Researcher: A glutamate on a helix lies in the middle of this site on bacterial 7,8-dihydroneopterin aldolase. The binder is a nanobody, and numbering runs sequentially along each chain.

The target sequence is: MGTIGIKDLKITCIIGIYPAERTTTQTLLLDIEIDYPFSTAVMSEDITQTIDYAKVAEQLTELAVTGRYQLIETLAEHAAQLLFKTYPHIQRLRLDIKKPNALPAATYPYVRLERFPHSY

The starting nanobody is: QVQLQESGGGSVQAGGSLKLSCAASGRIYGWGTMGWFRQAPGQDREFVATIFGNVATFYADSVKGRFTISRDNAKNTGYLQMNSLKPEDTAVYYCAAPFRDADNRFGFHEYWGQGTQVTVSS

A model of the two together, with the target as the first chain:
């Protein structure tokens, strides 16, 4: 079992419920950790058996931009569902979505979810 | 440059069905996701449905079970099948898609169509 991860993936998108948020983009920071068995990919040296973190980043960015979500919880749940459907070998996903500048007294508020194959 | 064009709107009685199309033309790079949004008079544009390639679909609660989003990759065309239509579904329907920048695989431009009117009479 191995882990791949992305720290502070910057995504500029529409997110939030307030009127100004519906017309002005904000930058989210995402942390992603994916646990999956490395053994199949390592033994075959087959890139198609690995989870490419660059492709994960592209997928999450595309989802967030298109979705224009109101709640970061909804984005997080859709992101998790998308990743498990794309990569059936995932054994654990942890996803943090940080919304800098949403709370002036803090560095950021955030949402964290953790999902497993049996979560679905 | 990418252009999106909606079609298939019109007037229908409550309970009826319509199928909307969204055709993409021009230079398409990184296309894999498209969405449908709608805007009724005096309202903000609201999310209806999103399709991510052939992997996942997501729907607003107000349309689940009645609307189906799909896509034909060969034709660069997305669809929204709308069944069991209600008067509250009356709106201008827009398709939207982010397309990747040619020089930055993490940069996207969001493109919108001009919209198609759907009117559902009681």
């Amino acid at each position: 079992m191995g882990t791949i991860g992305i720290k502070d993936l910057k995504i500029t998108c529409i997110i939030g419920i307030y009127p100004a948020e519906r017309t002005t983009t904000q930058t989210l920071l995402l942390d992603i950790e994916i646990d999956y068995p490395f053994s199949t990919a390592v033994m075959s040296e087959d890139i198609t058996q690995t989870i490419d973190y660059a492709k994960v980043a592209e997928q999450l960015t595309e989802l967030a931009v298109t979705g224009r979500y109101q709640l970061i919880e909804t984005l997080a749940e859709h992101a998790a569902q998308l990743l498990f459907k794309t990569y059936p070998h995932i054994q654990r996903l942890r996803l943090d979505i940080k919304k800098p500048n949403a709370l002036p007294a803090a560095t950021y508020p955030y949402v964290r979810l953790e999902r497993f194959p049996h979560s679905y | 440059q990418v252009q999106l064009q909606e079609s298939g709107g019109g007037s229908v009685q409550a309970g009826g069905s319509l199928k909307l199309s969204c055709a993409a033309s021009g230079r398409i790079y990184g296309w894999g996701t498209m969405g449908w949004f709608r805007q009724a008079p005096g309202q903000d544009r609201e999310f209806v449905a999103t399709i991510f390639g052939n992997v996942a679909t997501f729907y607003a609660d107000s349309v689940k079970g009645r609307f189906t989003i799909s896509r034909d990759n060969a034709k660069n065309t997305g669809y929204l099948q709308m069944n069991s239509l209600k008067p509250e579904d009356t709106a201008v329907y827009y398709c939207a898609a982010p397309f990747r920048d040619a020089d930055n695989r993490f940069g996207f431009h969001e493109y919108w169509g001009q919209g198609t009117q759907v009117t559902v009479s009681s």

Modeller: All structures and outcomes here are computed, and none has been measured. That glutamate is the target's Glu62, flanked by Glu58 on one side and Thr66 and Arg68 on the other. Nearby, the target's Leu63 and Leu82 form a hydrophobic patch facing the binder's CDR2 loop.

Researcher: What does Thr33→Tyr + Arg105→Asn do to the nanobody?

Modeller: It is expected to be a much weaker binder. In CDR1, Thr33 hydrogen-bonds to target Glu62 and rests against Thr66, while Arg105 in CDR3 forms a salt bridge with target Glu58. The variant has no reliable pose, so crowding by tyrosine and the loss of charge are only possible causes.

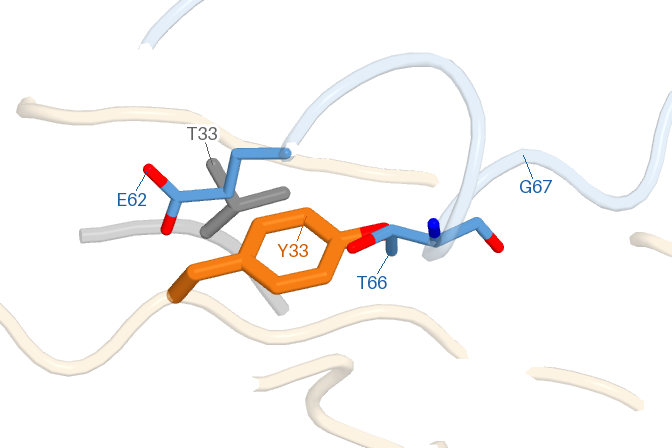
Thr33→Tyr is overlaid on the earlier pose, with the old side chain gray, the new one orange and target Glu62, Thr66 and Gly67 blue. Only one of the repeated predictions is pictured each time, with dashes for its possible hydrogen bonds; only those that persist from model to model count as bonds in the text.

Researcher: And Phe52→Met + Arg105→Tyr?

Modeller: A much weaker binder than the start is expected. Phe52 in CDR2 lies against target Gln59, Glu62, Leu63 and Leu82. Flexible methionine may fill that space poorly, and tyrosine cannot keep arginine's salt bridge, but neither can be placed with confidence.

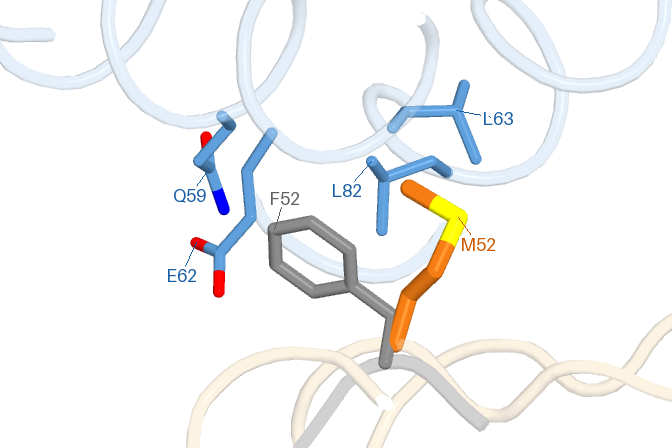
Phe52→Met is overlaid on the earlier pose beside target Gln59, Glu62, Leu63 and Leu82.

Researcher: How about Gly35→Asp + Phe106→Met?

Modeller: This too is expected to be a far weaker binder, with no dependable pose. Gly35 only grazes target Thr66, and Phe106 covers target Ala57 and Glu58. Aspartate may bury a charge where there was no side chain, while methionine gives up the flat ring.

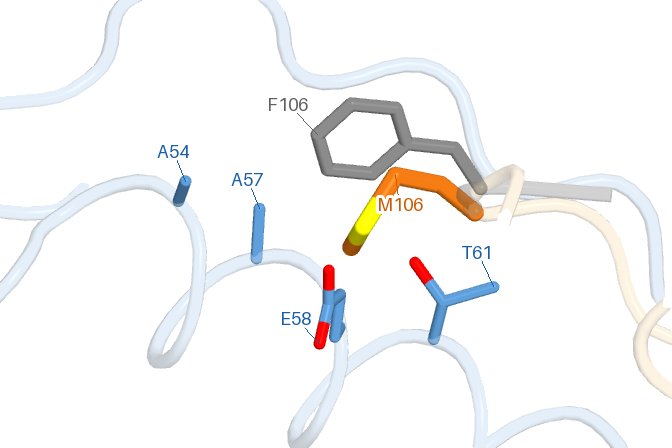
Phe106→Met is set on the earlier pose near target Ala57, Glu58 and Thr61.

Researcher: What comes of Thr33→Ile + Phe52→Ile?

Modeller: The prediction is a much weaker binder, whose placement is uncertain. Isoleucine branches like threonine but has no hydroxyl to offer target Glu62. At binder position 52, branching close to the backbone may fit the target's leucines poorly.

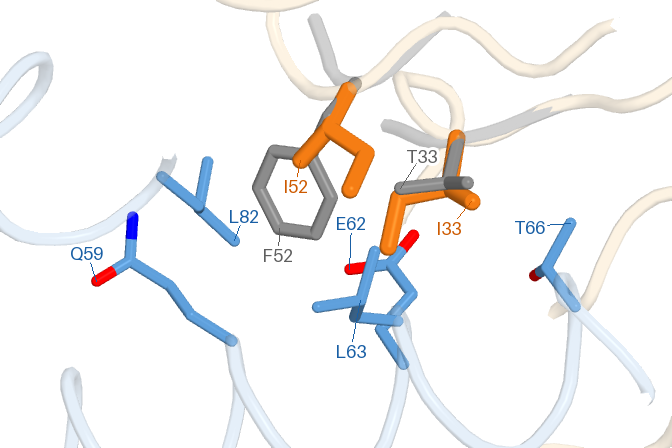
Thr33→Ile + Phe52→Ile is overlaid on the earlier pose with target Glu62, Leu63, Thr66 and Leu82.

Researcher: Within CDR2, what about Val55→Tyr + Phe58→Val?

Modeller: That pair is expected to make a far weaker binder. Val55 meets target Leu82, Lys85 and Thr86, and Phe58 spans target Leu63, His78 and Gln81. The new contacts are unresolved, though valine is probably too short to cover the ring's surface.

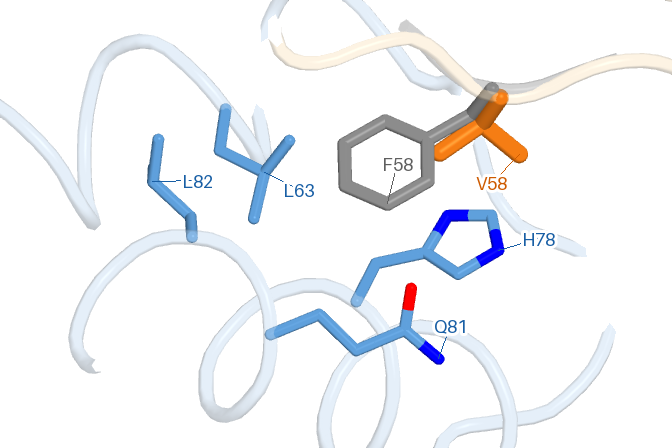
Phe58→Val is placed on the earlier pose among target Leu63, His78, Gln81 and Leu82.

Researcher: And Gly32→Glu + Met34→Ser + Phe58→Asn?

Modeller: Again a much weaker binder is expected, without a trustworthy pose. Gly32 and Met34 only brush target Glu62 and Thr66, respectively. The new glutamate could repel target Glu62, serine could loosen the nanobody's core, and asparagine brings a polar group toward the leucine patch.

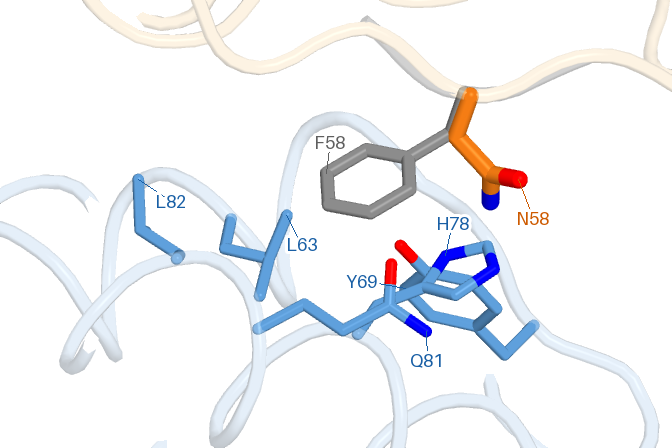
Phe58→Asn is overlaid on the earlier pose near target Leu63, Tyr69, His78, Gln81 and Leu82.

Researcher: How does Thr33→Gly + Arg105→Lys fare?

Modeller: It is expected to be a far weaker binder, so the start remains the running best. Glycine removes the side chain that meets target Glu62 and Thr66. Lysine keeps the charge facing target Glu58 but lacks arginine's broad hydrogen-bonding group. With no settled pose, either could be responsible.

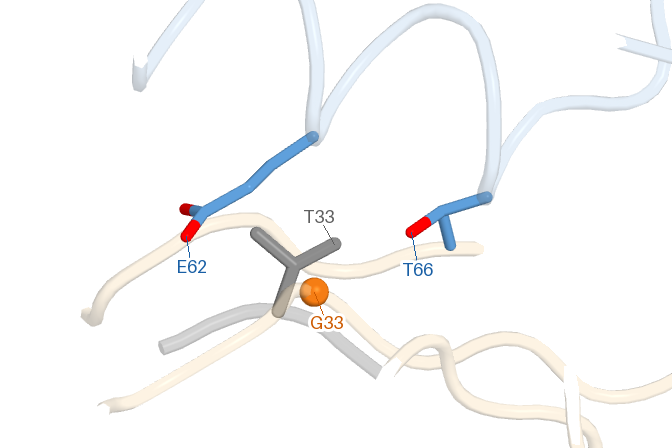
Thr33→Gly is shown with target Glu62 and Thr66.

Researcher: What about Phe52→Leu + Glu110→Leu?

Modeller: This is expected to be a stronger binder, and it becomes the running best. Leu52 keeps contact with target Leu63 and Leu82 while letting go of Gln59 and Glu62. In CDR3, position 110 trades a salt bridge with target Arg68 for packing against Val65 and Arg68. The binder's Ala56 also reaches target Leu82. A better nonpolar fit may explain the gain, though neither replacement can take the credit alone.

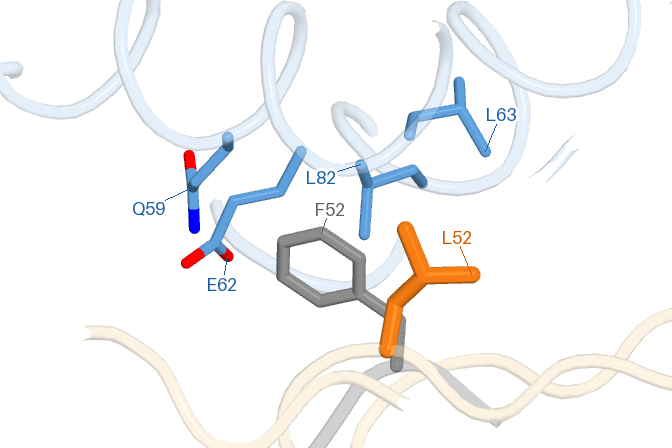
Phe52→Leu appears beside target Gln59, Glu62, Leu63 and Leu82.

Researcher: From there, what does Thr33→Glu + Leu52→Ile give?

Modeller: A much weaker binder is predicted, with no convincing pose. Glutamate would set a negative charge against target Glu62, where threonine makes a hydrogen bond. Isoleucine may also lack leucine's fit against target Leu63 and Leu82.

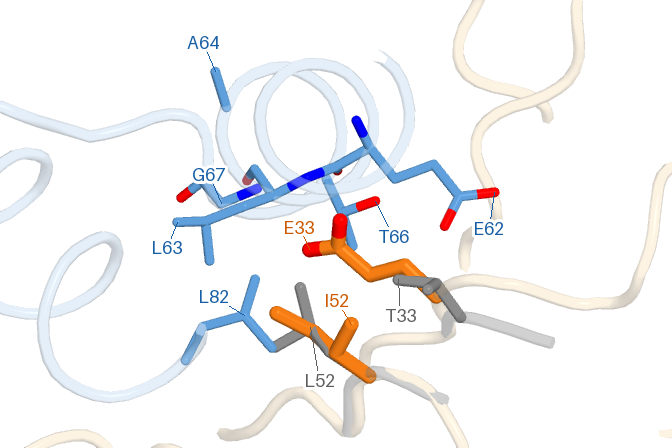
Thr33→Glu + Leu52→Ile is overlaid on the earlier pose near target Glu62, Leu63, Thr66 and Leu82.

Researcher: And Thr50→Phe + Arg105→Ser?

Modeller: That is expected to be a far weaker binder than the running best. Thr50 in CDR2 scarcely reaches target Thr66, yet a ring may overfill the gap. Serine cannot replace the salt bridge to target Glu58. Both are inferences, as the variant's pose is uncertain.

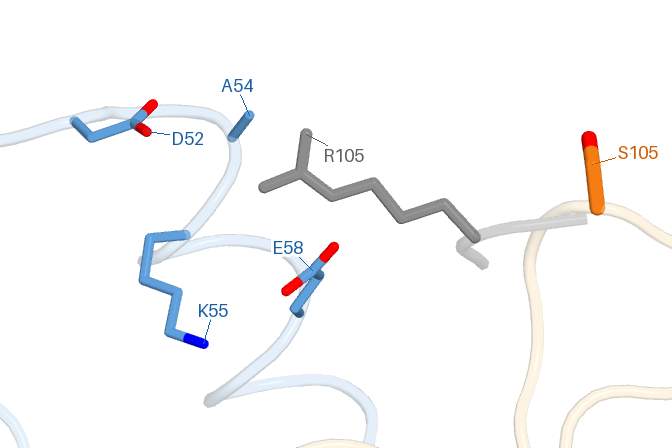
Arg105→Ser is set on the earlier pose beside target Asp52, Ala54, Lys55 and Glu58.

Researcher: What happens with Ala56→Arg + Phe106→Arg?

Modeller: The expectation is a much weaker binder that cannot be positioned reliably. Ala56 sits on target Leu82, and Phe106 on target Ala57 and Glu58. Long, charged side chains probably suit these packing roles badly, even with an acidic target residue nearby.

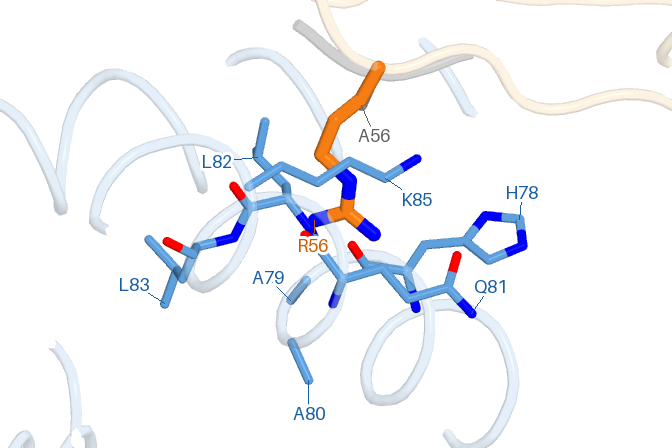
Ala56→Arg is overlaid on the earlier pose by target His78, Gln81, Leu82 and Lys85.

Researcher: How about Thr50→Gly + Arg100→Leu?

Modeller: This step is expected to yield a far weaker binder. Arg100 in CDR3 forms a salt bridge with target Glu58, which leucine cannot do. Glycine may loosen CDR2 and lose the faint contact with target Thr66, but there is no firm pose to confirm that.

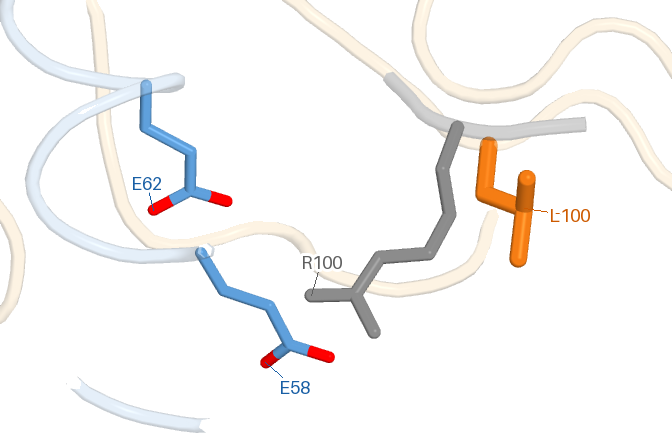
Arg100→Leu is placed on the earlier pose with target Glu58 and Glu62.

Researcher: And Val55→Leu + Arg100→His?

Modeller: A much weaker binder is expected here as well, with its contacts unresolved. Val55 now only skims target Leu82, Lys85 and Thr86, so leucine's effect is unclear. Histidine, shorter than arginine and mostly neutral, is probably a poorer partner for target Glu58.

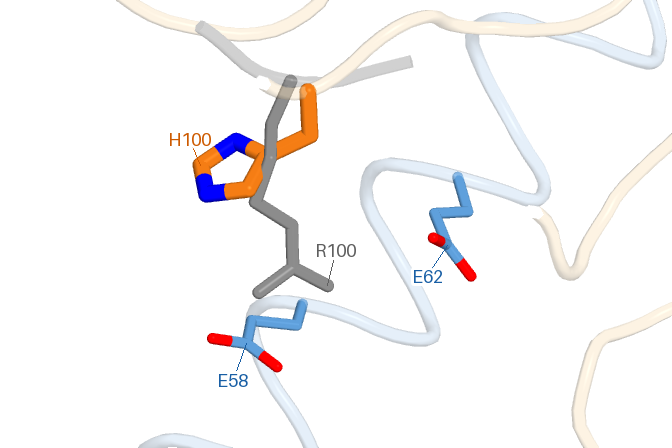
Arg100→His is overlaid on the earlier pose near target Glu58 and Glu62.

Researcher: What does Leu52→Ala + Phe58→Leu + Arg100→Leu do?

Modeller: It is expected to be a far weaker binder, and no clear pose emerges. Both side chains that cover target Leu63 shrink, possibly leaving a gap, and Arg100's pairing with target Glu58 goes at the same time.

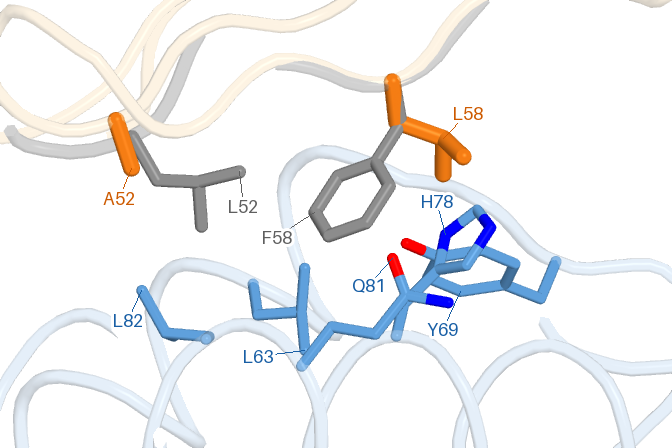
Leu52→Ala + Phe58→Leu is set on the earlier pose among target Leu63, His78, Gln81 and Leu82.

Researcher: And Ala56→Val + Thr57→Ala + Phe106→Leu?

Modeller: A much stronger binder is expected, and all three enter the running best. Val56 stays on target Leu82, perhaps covering it more fully than alanine. Binder position 57 has no steady target contact before or after. Leu106 loses the ring's hold on target Ala57 and Glu58, and Arg105 also parts from target Glu58, which the binder's Phe108 now touches. These contacts do not readily explain so large a gain.

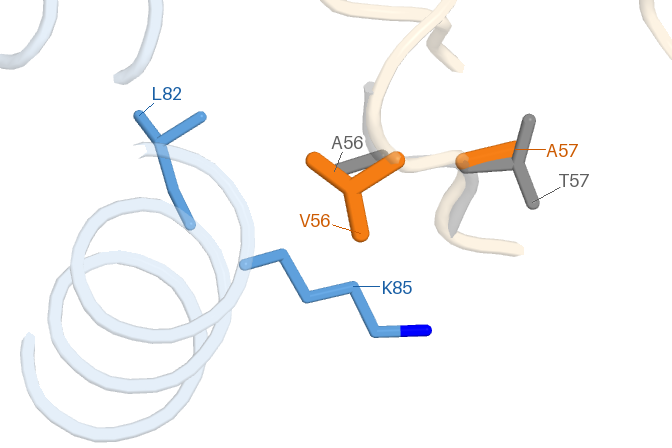
Ala56→Val + Thr57→Ala is shown with target Leu82 and Lys85.

Researcher: What comes of Trp31→Leu + Gly53→Ser + Leu110→Gln?

Modeller: The result is expected to be a much weaker binder, with no secure pose. Trp31 in CDR1 rests on target Gln59 and Leu82, and Leu110 on target Val65, Thr66 and Arg68. Both replacements reduce nonpolar surface, which may be the cause. Gly53 has no lasting target contact, though serine could alter the loop's shape.

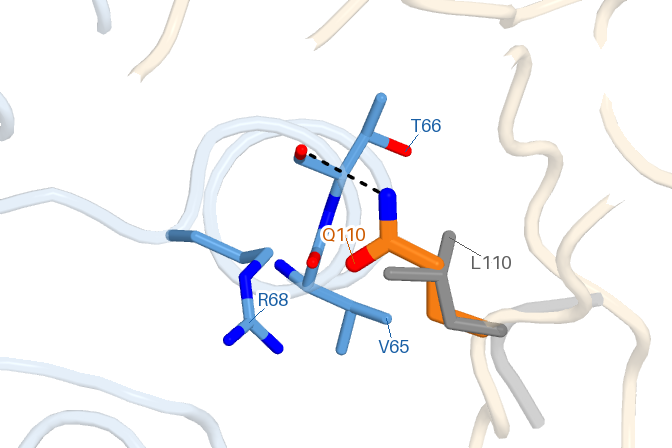
Leu110→Gln appears beside target Val65, Thr66 and Arg68.

Researcher: How does Thr50→Ile + Val55→Pro fare?

Modeller: It is expected to be a stronger binder, and both replacements join the running best. Where threonine only grazed target Thr66, Ile50 packs against Leu63 and Thr66, plausibly extending the hydrophobic contact. Pro55 gives up valine's contact with target Lys85 but may shape the turn, since the binder's Asn54 gains a hydrogen bond to target Thr86. In CDR3, Arg105 regains its salt bridge with target Glu58, Leu106 meets target Ala57, and Leu110 leaves target Val65.

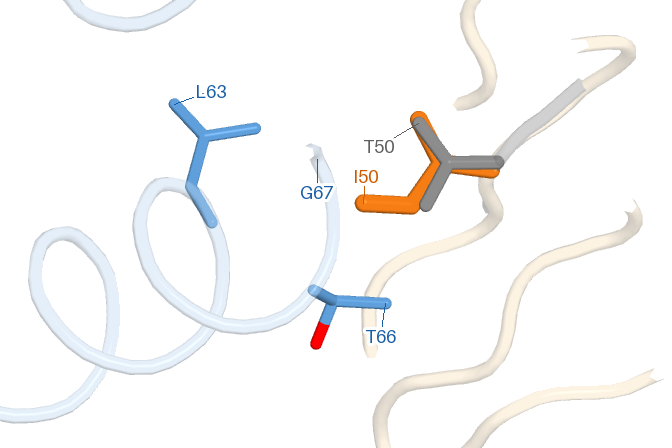
Thr50→Ile is shown near target Leu63, Thr66 and Gly67.

Researcher: What about Asn54→Leu + Phe108→Tyr?

Modeller: An about equally strong binder is expected, so the running best stands. Tyr108 keeps the ring's packing on target Thr61, Glu62 and Val65 and adds hydrogen bonds to Glu58 and Glu62. However, Leu54 loses the hydrogen bond to target Thr86, Arg105 loses its salt bridge, and Leu106 leaves target Ala57 and Glu58. The gains and losses may cancel.

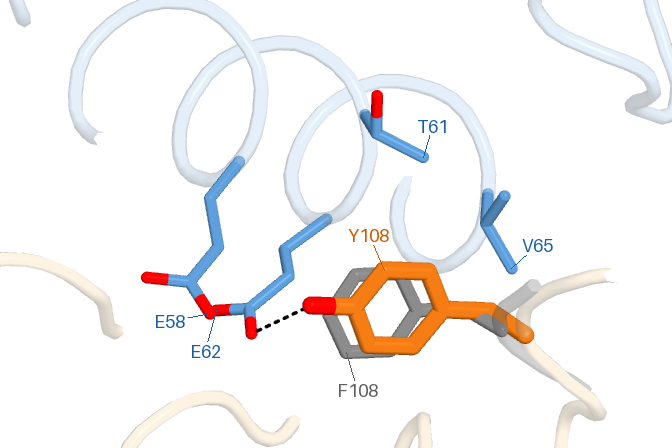
Phe108→Tyr appears with target Glu58, Thr61, Glu62 and Val65.

Researcher: Which design is best overall?

Modeller: The one carrying Thr50→Ile + Phe52→Leu + Val55→Pro + Ala56→Val + Thr57→Ala + Phe106→Leu + Glu110→Leu. It is expected to be a much stronger binder than the start, and its interface is predicted with confidence.

Its sequence is: QVQLQESGGGSVQAGGSLKLSCAASGRIYGWGTMGWFRQAPGQDREFVAIILGNPVAFYADSVKGRFTISRDNAKNTGYLQMNSLKPEDTAVYYCAAPFRDADNRLGFHLYWGQGTQVTVSS

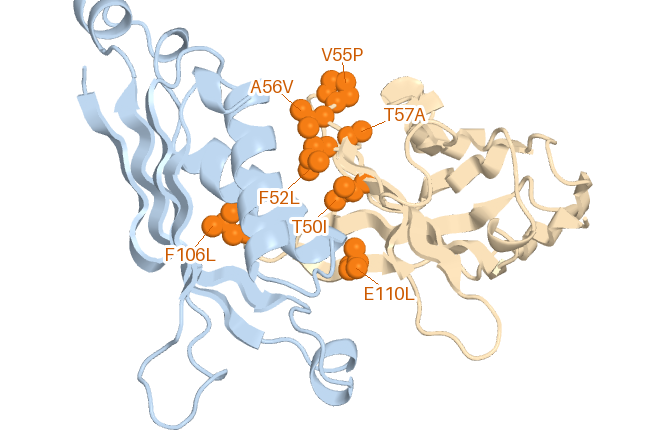
The whole final complex shows the target in pale blue and the binder in pale orange, with side chains that differ from the start as orange spheres.

Researcher: So what does this target want from a binder?

Modeller: The predictions favor close nonpolar cover of target Leu63 and Leu82, supplied by the binder's aliphatic Ile50, Leu52 and Val56 and aromatic Phe58. At the edge, polar Asn54 hydrogen-bonds to target Thr86. Around target Glu62, they favor the binder's compact Thr33 and Pro98, with a ring at 108. Target Glu58 is met by positive Arg105 and nonpolar Leu106, although one improved design lacks both contacts. Target Arg68 needs no acidic partner in these models, as the binder's Phe37, Leu110 and Trp112 pack around it.

Every step combines replacements, so the cautions for single binder positions are tentative. The predictions disfavor designs that replace Thr33, shrink Phe58 or Trp31, put arginine at 56 or 106, or put glutamine at 110. They also disfavor those replacing Arg105 or Arg100, even though Arg100 is not among the final contacts. Hydrophobicity alone seems insufficient: methionine, isoleucine and alanine at 52, and phenylalanine at 50, appear only in designs expected to be much weaker binders. The predictions favor side chains that match the leucine patch in size and shape.